# Side-chain swaps in a minibinder for fatty acid-binding protein 5

Target, fatty acid-binding protein 5: MATVQQLEGRWRLVDSKGFDEYMKELGVGIALRKMGAMAKPDCIITCDGKNLTIKTESTLKTTQFSCTLGEKFEETTADGRKTQTVCNFTDGALVQHQEWDGKESTITRKLKDGKLVVECVMNNVTCTRIYEKVE

Starting binder: ETLEELKRRIIKLLMERYGVSREDVERVIRLVEEEISSYDDIYRELEEFYYEYKYNSFLLKLIYQ

In silico complex, binder last:
């Protein structure tokens, strides 16, 4: 079973399926979705005890959040939502649950075959993004 | 202002301020035009897009979820 320490590091996006559809479900406008679909960011995960930080870097912009596992916090998401968010590490997966305006989305990060698999779910729309560890 | 003039402003803004290649900006514009059938709606969408990048750099956060 994977540990949170195994998720730590710098990960580079190598595959993406359903991201435009997920962003559309979030309410992201057409032009911004098309820009987002072209990006190939790195994801940097650190977790010191219960203190989680997830940073996303590209040539255009860097964003991040930090939180304590199990504790709700207000997150300003990359698409501008203000959400009530909680992150938990459960059954080998890092689970980020977001709630706002009566809506919800869940982002799950786990290892599969040495790759970081990120699943973003809202309603019946699922996006899968695959990252590889940076040498 | 024509749609073509607006497109030129968008291309210039994204290339100069955000370092996006001309080819990539043109691709985004084409994809917007392919998804929207109304000329007036295309203009409005691209105009909103321009002002979001011109006056609110935090919208770039959206492309990195």
């Amino acid at each position: 079973m994977a540990t949170v320490q195994q998720l730590e590091g710098r990960w580079r996006l190598v595959d993406s399926k359903g991201f435009d559809e997920y962003m559309k479900e979030l309410g992201v406008g057409i032009a911004l979705r098309k820009m987002g679909a072209m990006a190939k960011p790195d994801c940097i995960i650190t977790c010191d005890g219960k203190n989680l930080t997830i940073k996303t870097e590209s040539t255009l912009k860097t964003t991040q959040f930090s939180c304590t596992l199990g504790e709700k916090f207000e997150e300003t998401t990359a698409d501008g939502r203000k959400t009530q968010t909680v992150c938990n590490f459960t059954d080998g997966a890092l689970v980020q649950h977001q709630e706002w305006d009566g809506k919800e989305s869940t982002i799950t990060r786990k290892l599969k075959d040495g790759k970081l698999v990120v699943e973003c779910v809202m309603n019946n729309v699922t996006c899968t993004r695959i990252y590889e560890k940076v040498e | 202002e024509t749609l073509e003039e607006l497109k030129r402003r968008i291309i210039k803004l994204l290339m100069e301020r955000y370092g996006v290649s001309r080819e990539d900006v043109e691709r985004v514009i084409r994809l917007v035009e392919e998804e929207i059938s109304s000329y007036d709606d295309i203009y409005r969408e691209l105009e909103e897009f321009y002002y979001e990048y011109k006056y609110n750099s935090f919208l770039l956060k959206l492309i990195y979820q």

All structures and outcomes here are computed predictions, not measurements.

## Helix 2 and the following loop

Problem 1. Binder V32 rests against target I30 and A31, while binder L59, in helix 4, has no consistent partner. What do the swaps V32Y and L59W do together?

Solution. The design ranks worse than the start, which remains the parent, the best design so far. No reliable pose emerges, so contacts cannot explain the result. Either large ring may crowd the interface.

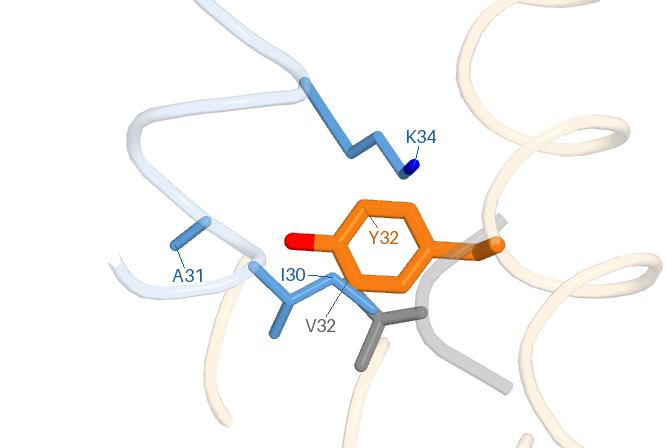
V32Y is shown with the old side chain gray, the new one orange, and target I30, A31 and K34 blue. These views use one predicted model apiece and draw its polar contacts as dashes; the description keeps to bonds found in a majority of the models.

Problem 2. Binder I36, in the loop, touches target I30. How does I36L fare?

Solution. It ranks about the same, and the parent stays. Leucine still meets target I30, and binder I63 picks up target L32. Either greasy side chain seems adequate here.

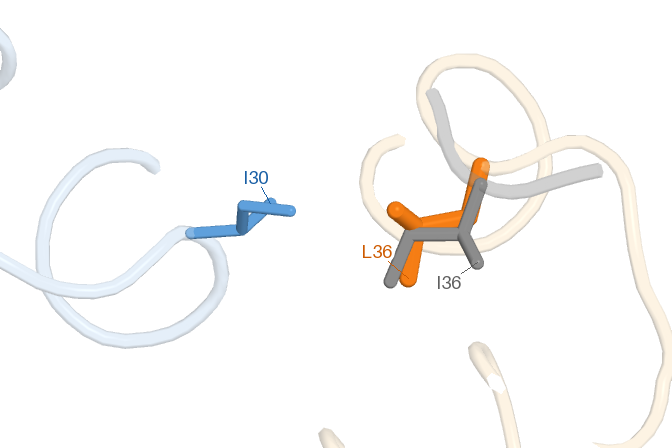
I36L sits beside target I30.

## Helix 4 and the chain ends

Problem 3. Binder F58 only grazes target K61. What follows from F58L?

Solution. The ranking hardly moves, so the swap is dropped. Leucine finds no lasting partner, and the ring probably contributes little in this pose.

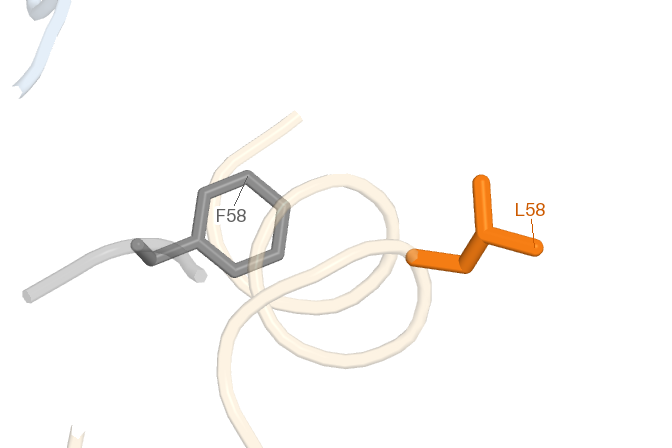
F58L is shown with the old binder laid onto the new pose and no target residue near enough to draw.

Problem 4. Binder L62 brushes target A78, and binder Y64 lies against target A39, P41 and L60. What happens with L62F and Y64L?

Solution. The pair comes out about level with the parent and is not kept. Binder F62 forms a backbone-to-backbone hydrogen bond with target A78, and binder L64 meets target T56. Gains and losses may cancel.

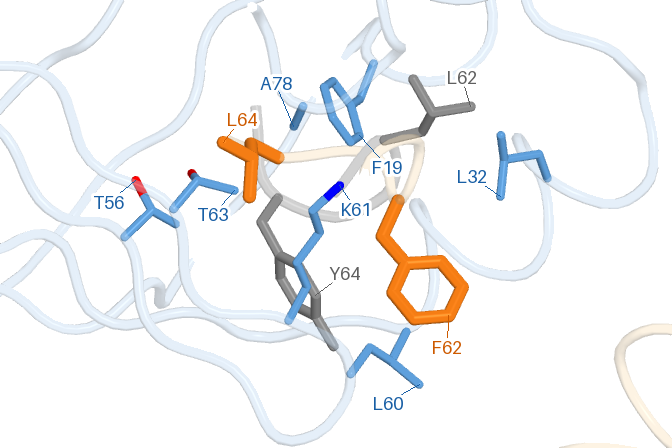
Y64L and L62F appear among target residues including T56, L60 and A78.

Problem 5. Binder T2, at the N-terminus, makes no regular target contact. Does T2S matter?

Solution. The modelled interaction is essentially unchanged, and the parent stands. Serine also stays clear of the target, which likely explains why the methyl group is dispensable.

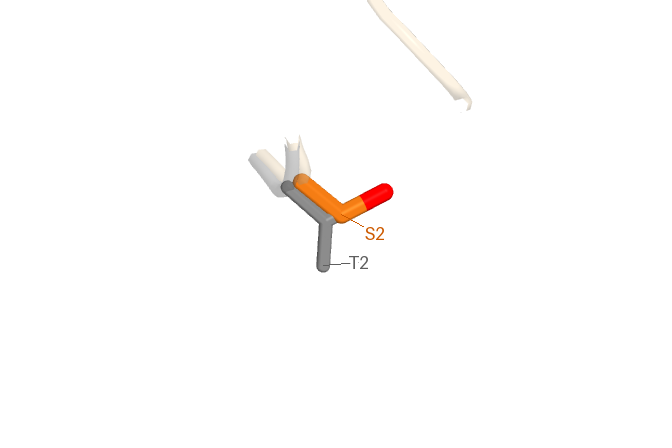
T2S has no target residue close enough to draw.

## Helix 2 and the approach to helix 4

Problem 6. Binder R27, in helix 2, skims target M38, and binder N56, in the loop before helix 4, has no stable contact. What do R27Y and N56D bring?

Solution. This step ranks far better and becomes the parent. Binder Y27 settles against target M38, and binder D56 forms a salt bridge with target K61. The pose shifts, bringing binder V28 to target A31 and binder F58 to target T77 and T83, while binder E35 loses its bridge to target R33. A ring suits methionine and an acid suits lysine, so either swap or both could be responsible.

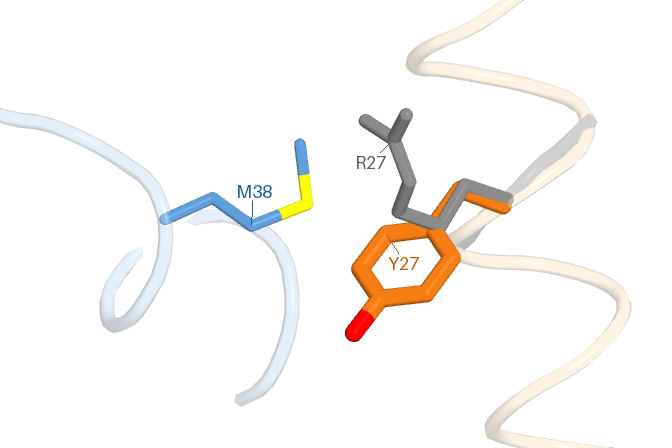
R27Y faces target M38, with the old binder laid onto the new pose.

Problem 7. Binder L60, in helix 4, leans on target K61. What is the effect of L60Q?

Solution. The modelled interaction gets much weaker, so leucine stays. Glutamine holds no contact, and the pose moves, separating binder V28 from target A31 and binder F58 from target T83. Lysine has a long hydrocarbon stem, which probably suits leucine better than a polar amide.

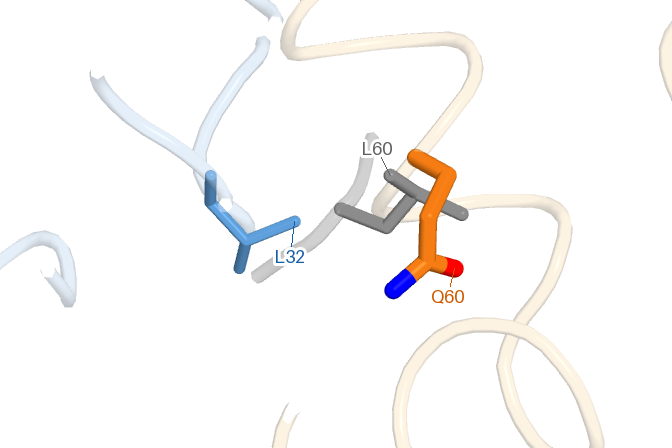
L60Q appears near target L32, with the old binder laid onto the new pose.

## Helices 3 and 1 against the target helix

Problem 8. Binder E45, in helix 3, touches target I30 and hydrogen-bonds to its backbone. How does E45D compare?

Solution. It ranks far better and is carried forward. Aspartate bonds to the backbones of target I30 and A31 and fits against G29 and I30. Binder E48 also gains a bond to the target G29 backbone and contact with L32. In this pose, the shorter acid seems better placed to cap the exposed backbone NH groups at the start of the target helix.

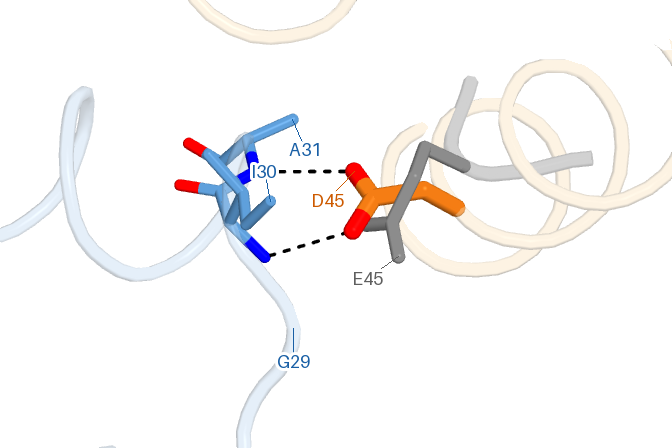
E45D lies beside target G29, I30 and A31.

Problem 9. Binder E52 touches target L32 and bridges to target R81, close to the like charge of target D79. What does the same shortening, E52D, do here?

Solution. The design ranks far worse and is set aside. Aspartate retains only target L32, the pose shifts, and binder E48 loses its new contacts. Glutamate's reach probably helps hold helix 3 in position.

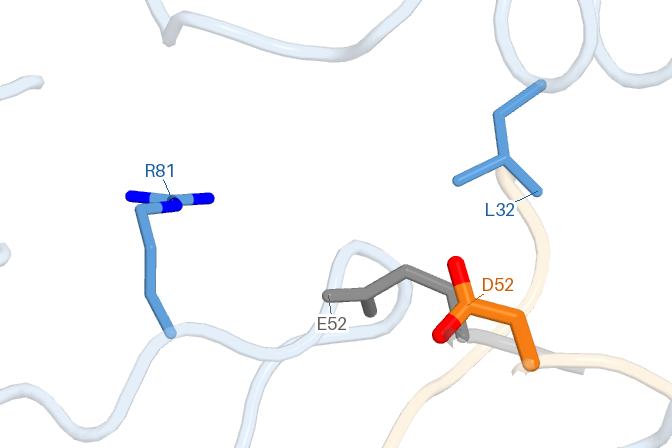
E52D is drawn with target L32 and R81.

Problem 10. Binder F49 covers target A31, L32 and M35. Where does F49I rank?

Solution. It ranks far worse, leaving the parent in place. Isoleucine keeps target A31 and M35 but misses L32. As the pose moves, binder V28 loses target A31 and binder V32 loses target I30. A smaller, branched side chain apparently cannot span this hydrophobic patch.

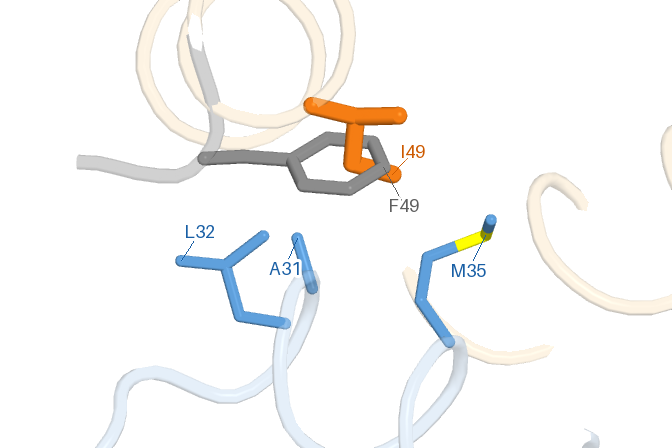
F49I faces target A31, L32 and M35.

Problem 11. Binder L14, in helix 1, has no persistent target contact. What comes of L14M?

Solution. The modelled interaction gets stronger, making this the new parent. Methionine reaches target M35, plausibly because it is longer and more flexible. Binder F58 gains a backbone hydrogen bond to target D79 and binder K61 meets target T83, although binder V20 leaves target L60.

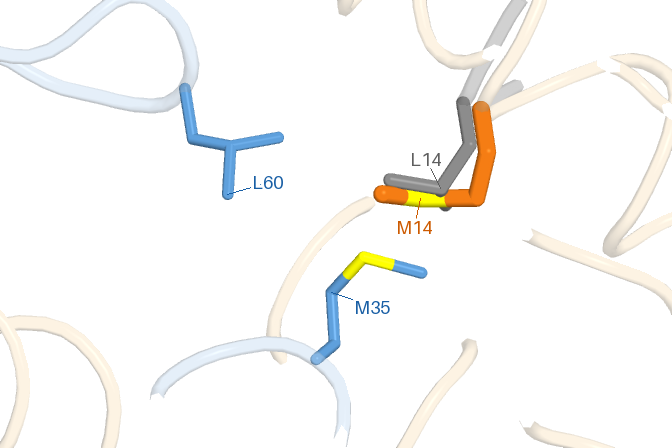
L14M appears with target M35 and L60.

Problem 12. Binder D45 touches target I30 and bonds to the backbones of target I30 and A31. How does D45V fare?

Solution. Valine ranks far worse, and aspartate is retained. The new side chain merely grazes target A31, and binder V32 and I36 both lose target I30. Valine's side chain cannot accept hydrogen bonds, so loss of the helix cap is the likely cause.

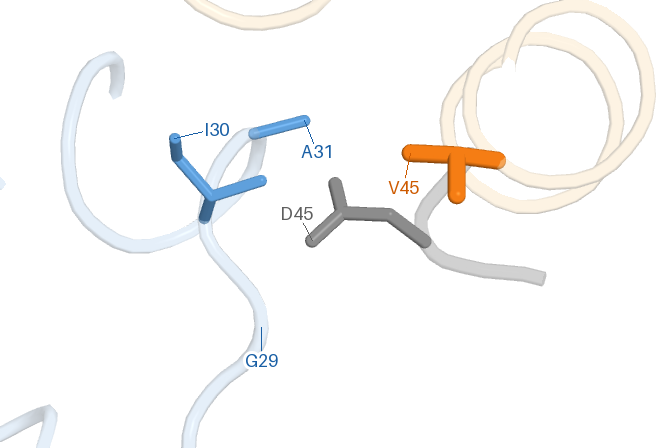
D45V is shown by target G29, I30 and A31.

## Helices 4 and 3 along the target's strands and loops

Problem 13. In the current parent, binder L62 nestles against target L26 and W100. What does L62Y change?

Solution. The modelled interaction gets far weaker, so the swap is dropped. Tyrosine keeps target L26 but trades W100 for Q98. Despite some gains elsewhere, binder F58 loses its bond to target D79 and binder L59 loses target L32. The larger, more polar ring may displace helix 4. Phenylalanine is tolerated here in step 4, but in another pose and with a second swap.

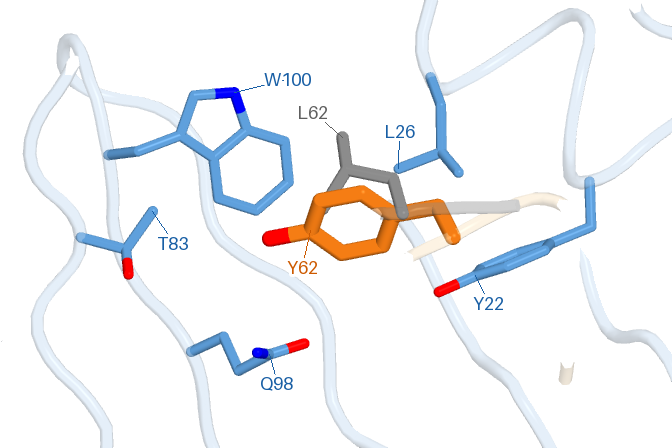
L62Y sits among target Y22, L26, T83, Q98 and W100.

Problem 14. Binder E48 bonds to the backbone of target G29 and touches target L32. What happens when E48K reverses its charge?

Solution. The design ranks worse, and the parent holds. Lysine bonds to the target G27 backbone instead, and binder K61 loses packing against target E75 and T83. Replacing a hydrogen-bond acceptor with a donor probably requires a different backbone partner and disturbs the fit.

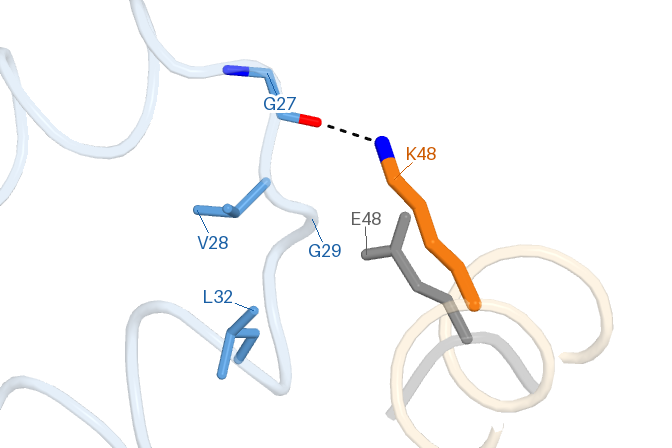
E48K lies near target G27, V28, G29 and L32.

Problem 15. Binder F58 contacts target R81, T83 and W100, and its backbone bonds to target D79. Binder K61 lies along target E75, T77 and T83, with a salt bridge to E75. What do F58H and K61V do?

Solution. Together they rank far worse, and neither is kept. Binder H58 touches only target T77, and binder V61 only target T63. Lost ring packing and the lost charge pair could both matter, and this step cannot separate them.

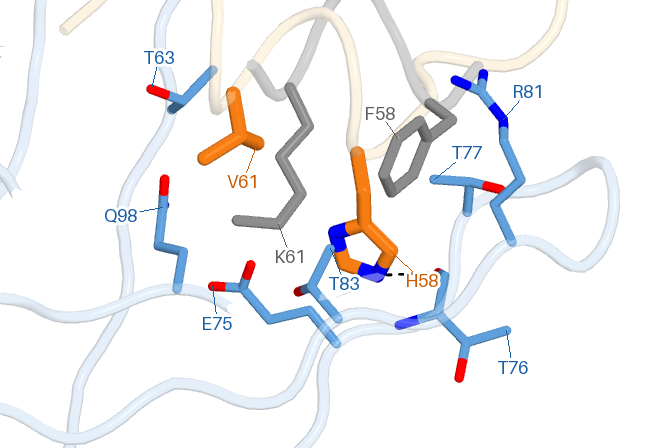
F58H and K61V appear with target residues including T63, E75, T77, R81 and T83.

Problem 16. Binder D45 bonds to the target backbone at I30 and A31. Binder Y64 rests on target L60 and K61, with its backbone bonded to target T63. How do D45S and Y64F compare with the parent?

Solution. The modelled interaction gets much weaker, and the pair is discarded. Binder F64 preserves tyrosine's contacts, whereas binder S45 scarcely reaches target I30 and A31. That points to the lost cap, though neither swap is tested alone.

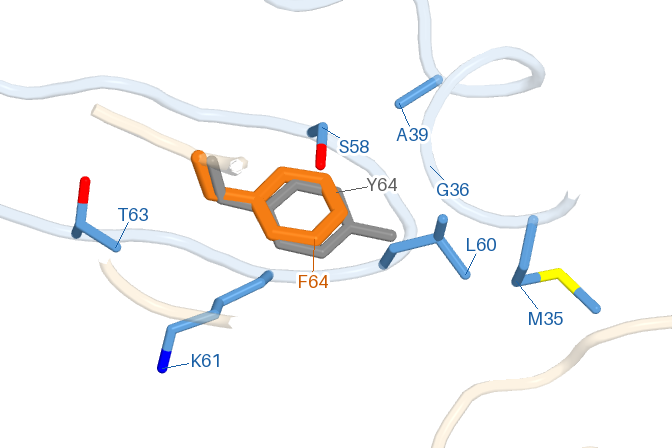
Y64F is shown with target residues including L60, K61 and T63.

Problem 17. Binder F58 sits against target R81, T83 and W100, its backbone bonded to target D79. What does adding a hydroxyl, F58Y, do?

Solution. It ranks worse, so phenylalanine remains. Tyrosine keeps target R81 and W100, exchanges T83 for T77, and loses the D79 bond. The hydroxyl may nudge the ring out of a snug site, one it does not occupy in step 3, where leucine makes little difference.

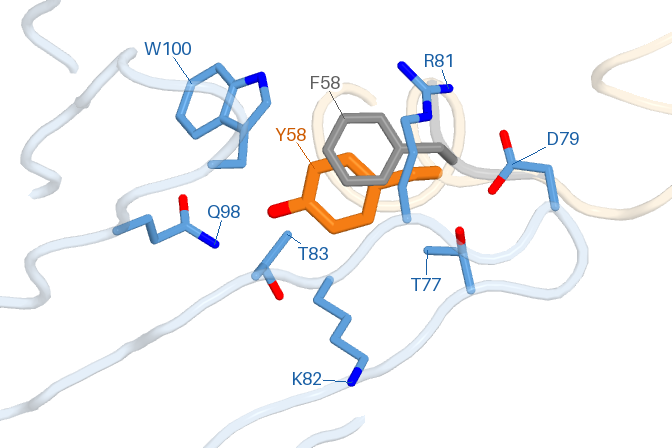
F58Y is surrounded by target residues including T77, D79, R81, T83 and W100.

Problem 18. Binder F49 spans target A31, L32 and M35, and binder D56 pairs with target K61. What results from F49L with D56E?

Solution. This step ranks worse and is not carried forward. Both new residues keep the old partners, so their contacts do not readily explain it. Farther off, binder F58 loses its bond to target D79 and binder K61 leaves target T83, suggesting that small changes in shape spread to helix 4.

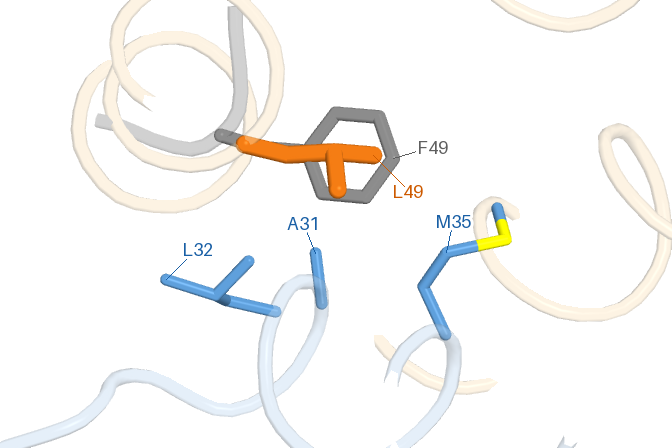
F49L is drawn against target A31, L32 and M35.

Problem 19. Binder D56 bridges to target K61, while binder Y64 contacts target L60 and K61 and bonds through its backbone to target T63. What about D56M with Y64N?

Solution. The modelled interaction gets weaker, and the parent stays. Binder M56 has no regular partner, and binder N64 turns to target T62, bonding to its backbone. The pose shifts, costing binder E48 and F58 their hydrogen bonds. Losing the salt bridge, the aromatic packing or both is the likely reason.

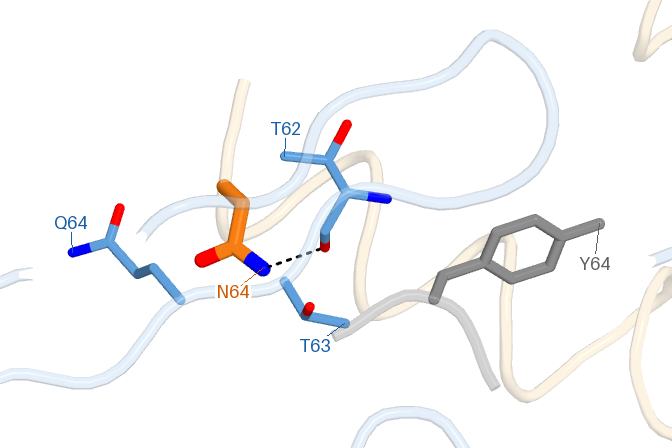
Y64N appears by target T62, T63 and Q64, with the old binder laid onto the new pose.

## The whole interface

The best design is the parent from step 11. It carries L14M, R27Y, E45D and N56D and ranks far better than the start, with a confidently predicted interface.

Its sequence: ETLEELKRRIIKLMMERYGVSREDVEYVIRLVEEEISSYDDIYRDLEEFYYEYKYDSFLLKLIYQ

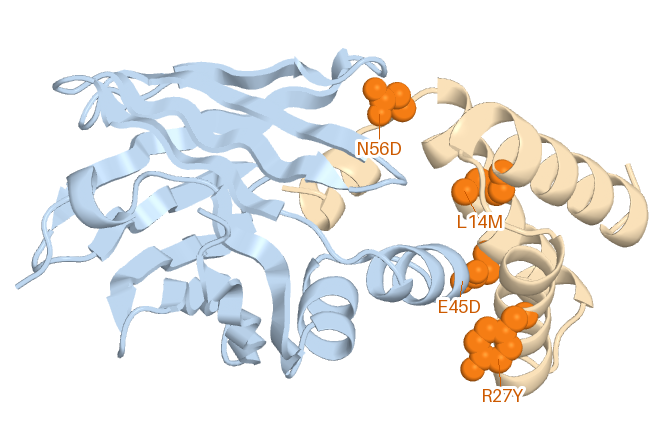
The final complex shows the target pale blue, the binder pale orange, and the side chains that differ from the start as orange spheres.

Along the target helix from I30 to M38, the predictions favor a short acid beside broad hydrophobic cover. Aspartate at binder position 45 caps the helix, phenylalanine at 49 spans target A31, L32 and M35, and methionine at 14 reaches target M35. Glutamate is preferred at binder positions 48 and 52. Binder Y27 on target M38 and binder D56 opposite target K61 are favored as a pair.

In binder helix 4, the predictions favor F58 and L62 against target W100, and binder L60 against target K61. Binder K61, paired with target E75, and a ring at binder position 64 also look useful, though that evidence comes from combined swaps.

The predictions argue against removing the acid at binder position 45, reversing the charge at 48, shrinking 49 or 52, making 60 polar, or placing tyrosine at 58 or 62. Length and shape appear to count as much as chemical class: the same glutamate-to-aspartate swap ranks far better at 45 and far worse at 52.